The target was an outer membrane protein assembly factor BamE domain-containing protein from Pseudomonadota.

Target sequence: MKLFGMTLLLAGLLGACTPSAGVLEPGKSALPQVLAQMGQPSMVWAGENGALLMEFAHTPPGHENFMARIGADGVLISLQQVLTEENAALIKEGMSRDQVRQTLGRPARVDAATSGRSGEQWHWPLDGARPPVWQLDVQFGASGTVMDVHRSRTQPGTRS

Starting nanobody, numbered sequentially along the chain: QVQLVESGGGSVQAGGSLRLSCVASGDISSTYYEGWFRQAPGKEREGVAALFLIAGGTYYADSVKGRFTVSLDNAKNTVYLQMNSLKPEDTALYYCAALILRRVSGGSLRPNEYWGQGTQVTVSA

Computed backbone of the complex, before any changes:
């Protein structure tokens, strides 16, 4: 007797709940269609020439952040999962909070400044494990710019 | 702060027409789009039609193109959805929604979505 009774109830949710660039077509899909599939944006930035950059953050609890570029005509230009090792490597000392967030999306956890640290510390999972094995840590200084970037192992435990 | 109130829903036979209204009130000066969504029982909510008030232009889902028309009366702050040639599969709860983008600092915009309570459209065979 095996513990295989659970998958029959979950089959319908896997495709419907996952944002997918394949369902949305750059150059064709309009913003209402993007919002219907991606849900509520977590942040928006004004781009060049009337374009918008829209963040659809799935952290927490997930390990994916999506950035949609919307043209001035309301049509999707691109949709990308931005929480990647490639993008993590772009984080450098001196970057502002907005620059970091536009690169990786919303952090999964923010630790406030303490007596030993003059600025916030931001964290993202670097893998899809639950809990993640690795995270990216970005330390901001008192000025609000990046002072340090490093990776750490997360500890499995009782935290949620 | 922003309220959206739908009206005009009801029951109609297939092939008939209905016009939905969405009256917007409050601080609506930064509305990026206003549009219509629908949700049938057991289905995901889907976008139906929208006006892009800043960017200009309109959106229609493929399932409603040629049958539905979205329009705006600026004097009344009202967006209409004219629904013609209605089919039983158009039966759903229809919501008016707006995306408002308010400048926070620099190029950053805080998004706020507002939704009406919905109005039922039922199309009988």

All structures and binding outcomes here were computed by a model, not measured.

## Trial 1

The binder received p.Tyr32Phe + p.Ser108Leu. Tyr32 in CDR1 had rested against target Leu31 and Leu52, and Ser108 in CDR3 against target Trp45. Predicted affinity increased greatly, and this design became the current lead. Phe32 additionally reached target Ile70 and Ala72, while Leu108 added target Met43. Trading hydroxyl-bearing side chains for nonpolar ones probably suited both hydrophobic patches, though neither change was tested alone.

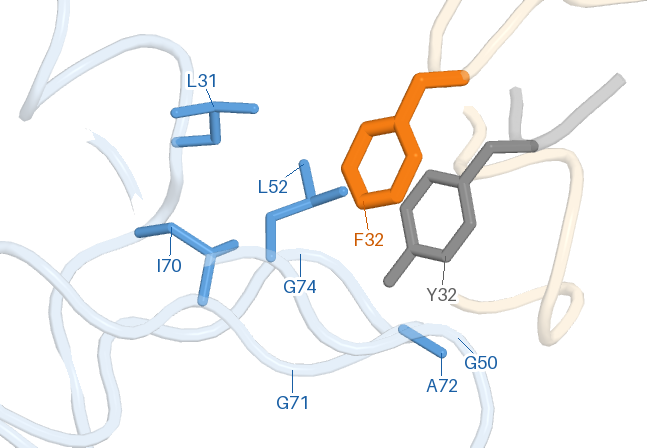
Binder p.Tyr32Phe, old side chain gray and new orange, with target Leu31, Leu52, Ile70 and Ala72 in blue. Dashes in these pictures mark polar contacts in a single prediction; the discussion ignores those that don't recur across predictions.

## Trial 2

Next came p.Phe52Ser + p.Leu101Val. In CDR2, Phe52 had touched target Pro32, Asp73 and Gly74; in CDR3, Leu101 had touched target Leu52. The pair was computed to be highly unfavorable and was dropped. No reliable binding pose emerged, possibly because both smaller side chains left target surface uncovered.

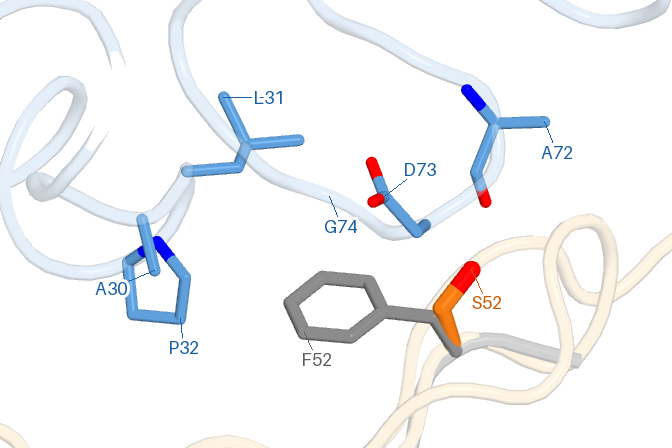
Binder p.Phe52Ser, overlaid on the earlier pose, near target Pro32, Asp73 and Gly74.

## Trial 3

The changes p.Ala55Met + p.Leu109Ala replaced a CDR2 alanine beside target Ala72 and Asp73, and a CDR3 leucine lying along target Val44, Trp45 and Ala46, backbone hydrogen-bonded to Val44. Predicted affinity decreased sharply, so the current lead stood. The binder could not be placed with confidence. Methionine may have crowded the target loop, or alanine may have covered too little of the strand.

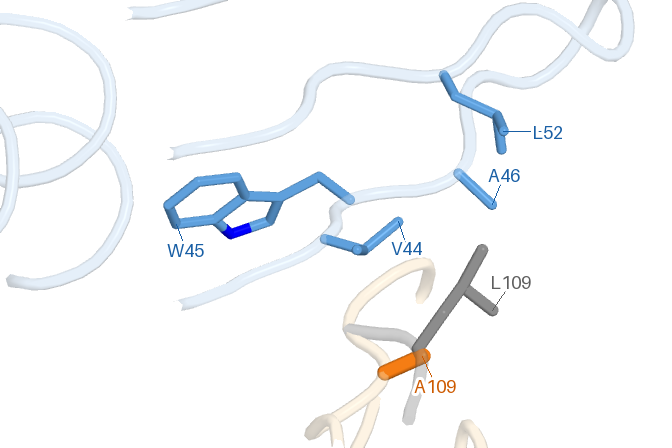
Binder p.Leu109Ala beside target Val44, Trp45 and Ala46.

## Trial 4

In p.Tyr33Val + p.Phe52Arg, two binder rings were replaced: Tyr33 of CDR1, against target helix residues Leu31, Pro32 and Leu35, and Phe52, against target Pro32, Asp73 and Gly74. A large decrease in predicted affinity ruled the pair out. With no dependable pose, lost aromatic packing around the helix was only a plausible explanation.

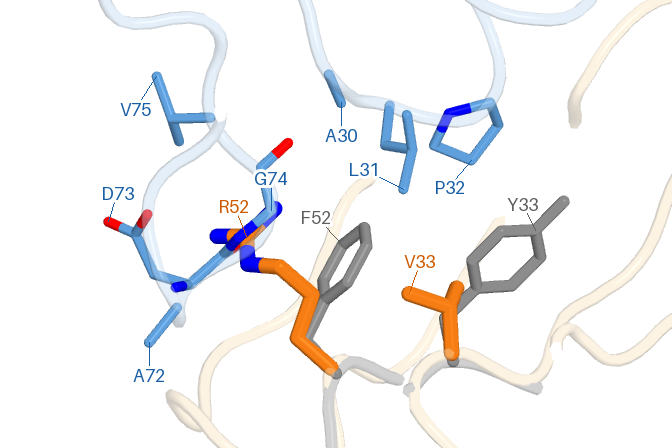
Binder p.Tyr33Val + p.Phe52Arg, superposed on the earlier pose, with target Leu31, Pro32 and Asp73.

## Trial 5

CDR3 received p.Gly107Ser + p.Glu113Ile. Gly107 had shared a backbone hydrogen bond with target Ala46, and Glu113 had hydrogen-bonded to target Gln40. Predicted affinity was essentially unchanged, and neither change was kept. Ser107 preserved the backbone bond and leaned on Ala46, while Ile113 traded its hydrogen bond for packing against target Leu35 and Gln40. Gains and losses, here and elsewhere, may have canceled.

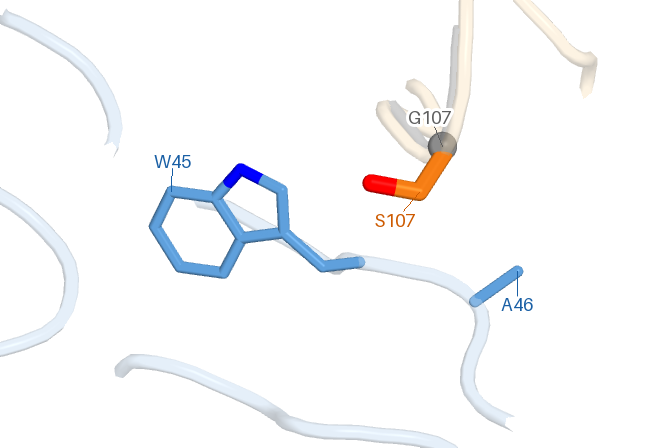
Binder p.Gly107Ser next to target Trp45 and Ala46.

## Trial 6

The pair p.Leu108Ala + p.Leu109Arg altered adjacent binder leucines, the first contacting target Met43 and Trp45, the second target Val44 through Ala46. It was computed to be strongly unfavorable and was discarded. The pose shifted. Ala108 retained its partners, and Arg109 kept the backbone bond to Val44 but lost its packing, suggesting that this strand needed nonpolar cover as well as backbone pairing.

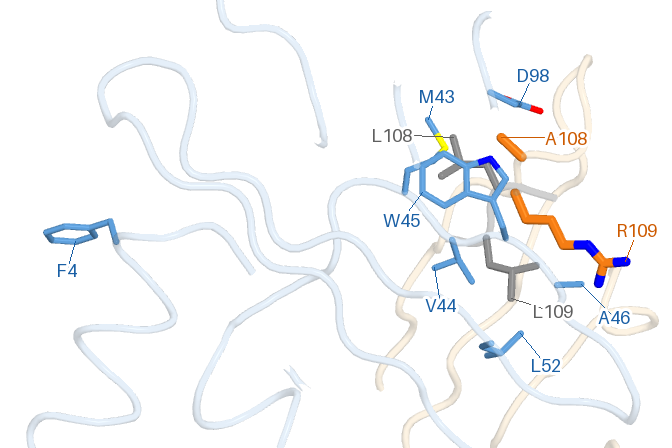
Binder p.Leu108Ala + p.Leu109Arg along target Met43, Val44, Trp45 and Ala46.

## Trial 7

This trial combined p.Tyr33Phe + p.Ala50Leu. Binder Tyr33 had contacted target Leu31, Pro32 and Leu35, while Ala50 in CDR2 had only grazed that proline. Predicted affinity decreased steeply, leaving the current lead in place. No trustworthy pose was found; the hydroxyl may have mattered, or leucine may have lacked room.

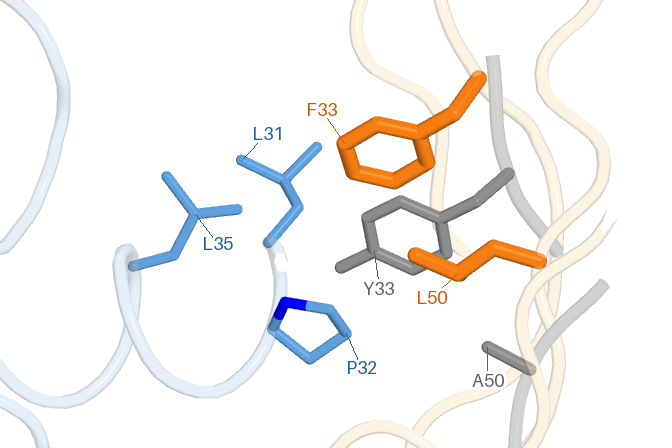
Binder p.Tyr33Phe + p.Ala50Leu by target Leu31, Pro32 and Leu35.

## Trial 8

Before p.Phe32Arg + p.Arg103Tyr, binder Phe32 sat among target Leu31, Leu52, Ile70 and Ala72, and Arg103 in CDR3 brushed target Ala46. The combination was computed to be unfavorable and was set aside. Arg32 hydrogen-bonded to the backbone of target Gly50 but packed only against Leu52, and Tyr103 made no lasting contact. The new bond apparently did not repay the lost hydrophobic packing.

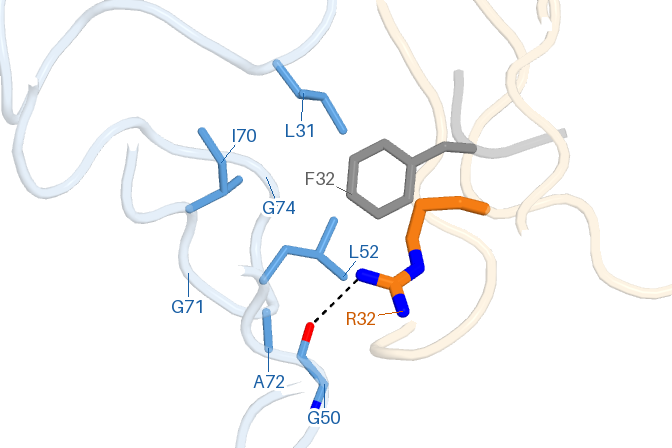
Binder p.Phe32Arg among target Leu31, Gly50, Leu52 and Ile70.

## Trial 9

With p.Phe52Trp + p.Leu109Pro, the binder changed where it met target Pro32, Asp73 and Gly74, and where it followed target Val44 through Ala46. Predicted affinity decreased greatly, and the pair was abandoned. The pose was uncertain. Proline lacks a backbone NH and could have disrupted pairing with Val44, while tryptophan may have been too bulky.

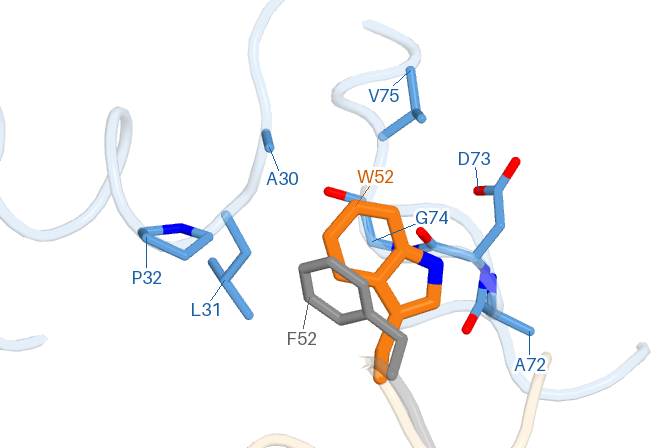
Binder p.Phe52Trp, laid onto the earlier pose, near target Pro32, Asp73 and Gly74.

## Trial 10

CDR2 received p.Phe52Tyr + p.Ala55Ile. Phe52 had lain against target Pro32, Asp73 and Gly74, and Ala55 against target Ala72 and Asp73. The variant was computed to be very unfavorable and was not retained. In a shifted pose, Tyr52 touched target Leu31, Pro32 and Gly74, and Ile55 only Ala72. Both lost Asp73, perhaps because the added bulk fitted this loop poorly.

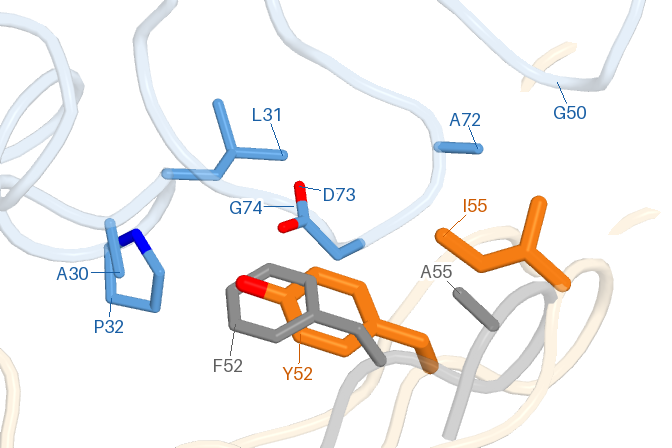
Binder p.Phe52Tyr + p.Ala55Ile with target Leu31, Pro32, Ala72 and Asp73.

## Trial 11

The changes were p.Tyr33Phe + p.Pro111Val. Binder Tyr33 had covered target Leu31, Pro32 and Leu35, and Pro111 in CDR3 had met target Pro41 and Val44. Predicted affinity decreased markedly, so neither was adopted. The model settled on no clear pose. Both variants carrying Phe33 had now fared badly, hinting at a role for the hydroxyl, although each included another change.

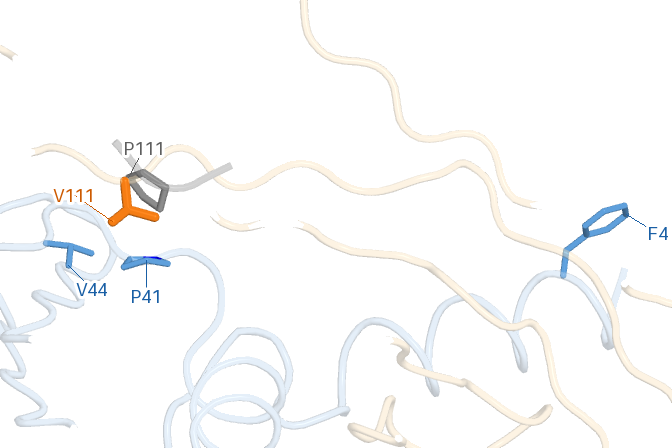
Binder p.Pro111Val near target Pro41 and Val44.

## Trial 12

The pair p.Gly57Ala + p.Val104Ile altered CDR2 and CDR3 residues that had no consistent contact with the target. Predicted affinity increased, and both changes entered the current lead. Ala57 now touched target Asp73, and binder Phe52 regained target Leu31, while Ile104 still lacked a stable partner. Alanine's methyl may have filled a small gap, but an indirect effect of Ile104 remained possible.

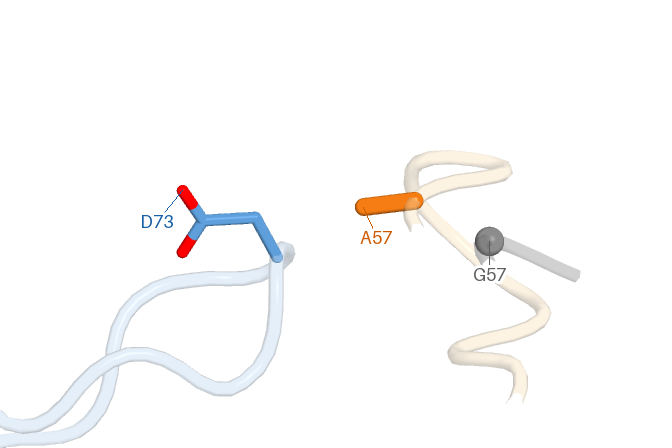
Binder p.Gly57Ala beside target Asp73.

## Trial 13

Next was p.Tyr59His + p.Leu109Ile. Tyr59 in CDR2 had touched target Ala30 and Gln33, hydrogen-bonding to the latter; binder Leu109 had contacted target Val44 and Ala46. The pair was computed to be unfavorable, and the current lead held. His59 kept Ala30 but lost Gln33, bonding instead to the backbone of target Asp73. Ile109 preserved leucine's contacts, so losing Gln33 seemed the likelier cause, though isoleucine's branching could also have mattered.

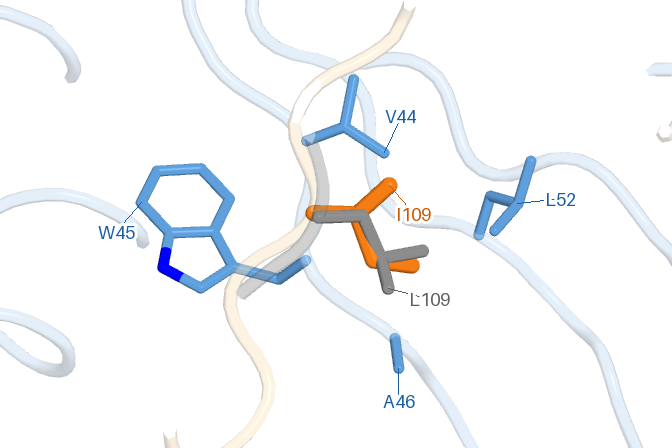
Binder p.Leu109Ile against target Val44, Trp45 and Ala46.

## Trial 14

In p.Ile54Leu + p.Pro111Met, the CDR2 isoleucine had only skimmed target Gly50 and Ala72, and the CDR3 proline had rested on target Pro41 and Val44. The changes were computed to be favorable, and both joined the current lead. Leu54 remained marginal, Met111 contacted only Pro41, and binder Phe52 lost target Leu31. These contacts did not explain the gain.

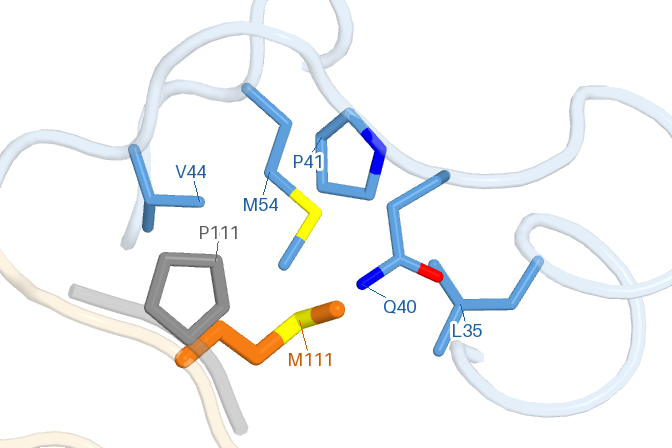
Binder p.Pro111Met with target Gln40, Pro41 and Val44.

## Trial 15

The binder received p.Phe32Thr + p.Ala57Lys. Phe32 had covered target Leu31, Leu52 and Ala72, and Ala57 had touched target Asp73. Predicted affinity decreased, and the changes were dropped. The binder shifted, with Thr32 scarcely reaching Leu31, Lys57 still touching Asp73, and binder Tyr59 losing target Gln33. As with arginine at position 32, removing the ring probably left the hydrophobic patch poorly covered.

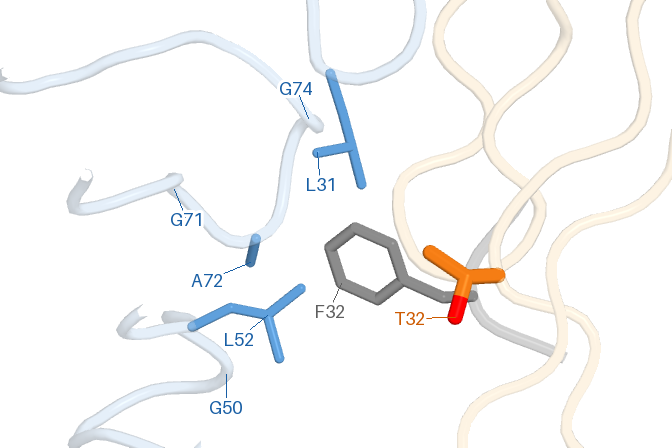
Binder p.Phe32Thr near target Leu31, Leu52 and Ala72.

## Trial 16

The pair p.Phe52Ala + p.Leu101Val shortened binder side chains that had touched target Asp73 and Gly74, and target Leu52, respectively. Predicted affinity decreased greatly, and the current lead remained. Val101 kept its partner, whereas Ala52 retained only Asp73. Loss of the ring was the likelier cause, but Val101 had also appeared in trial 2 and could have contributed both times.

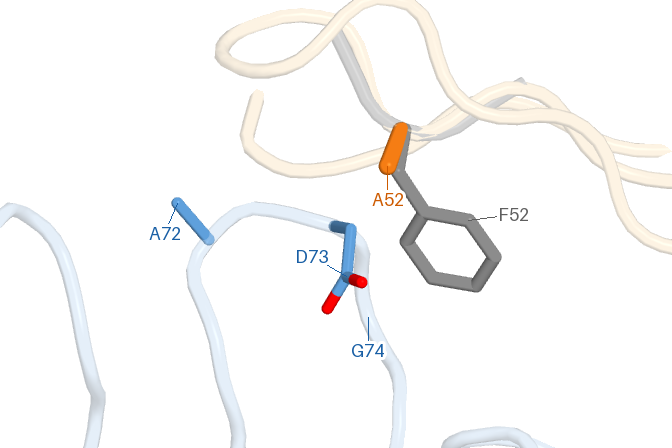
Binder p.Phe52Ala, with the old binder overlaid on the new pose, beside target Ala72, Asp73 and Gly74.

## Final design and target preferences

The best design came from trial 14 and carried p.Tyr32Phe + p.Ile54Leu + p.Gly57Ala + p.Val104Ile + p.Ser108Leu + p.Pro111Met. Its predicted affinity was far above that of the start, with a confidently modelled interface.

Final sequence: QVQLVESGGGSVQAGGSLRLSCVASGDISSTFYEGWFRQAPGKEREGVAALFLLAGATYYADSVKGRFTVSLDNAKNTVYLQMNSLKPEDTALYYCAALILRRISGGLLRMNEYWGQGTQVTVSA

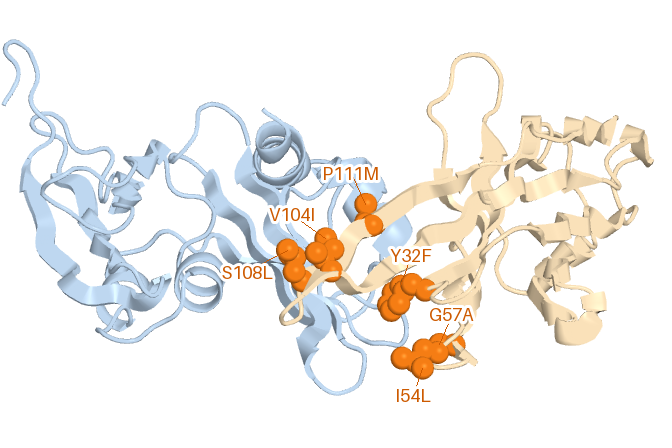
The final complex, target pale blue and binder pale orange, with side chains differing from the start as orange spheres.

The predictions favored aromatic binder residues around the target's helix and nearby loop: Phe32 over target Leu31, Leu52 and Ala72, Tyr33 on target Leu31 and Pro32, and Phe52 against target Asp73 and Gly74. Small alanines at binder positions 55 and 57 suited that loop. Polar contacts came from binder Tyr59, hydrogen-bonded to target Gln33, and the untested framework Asp62, salt-bridged to target Lys28.

Along the target strand from Met43 to Ala46, they favored backbone hydrogen bonds from binder Gly107 and Leu109, with hydrophobic cover from Leu108 and Leu109.

They disfavored polar or charged residues at binder position 32, more bulk at 50, 55 or 57, a shorter side chain at 101, and every replacement tried for Tyr33, Phe52, Tyr59 or Leu109, even conservative ones. Because all changes came in pairs, each single-position preference remained an inference.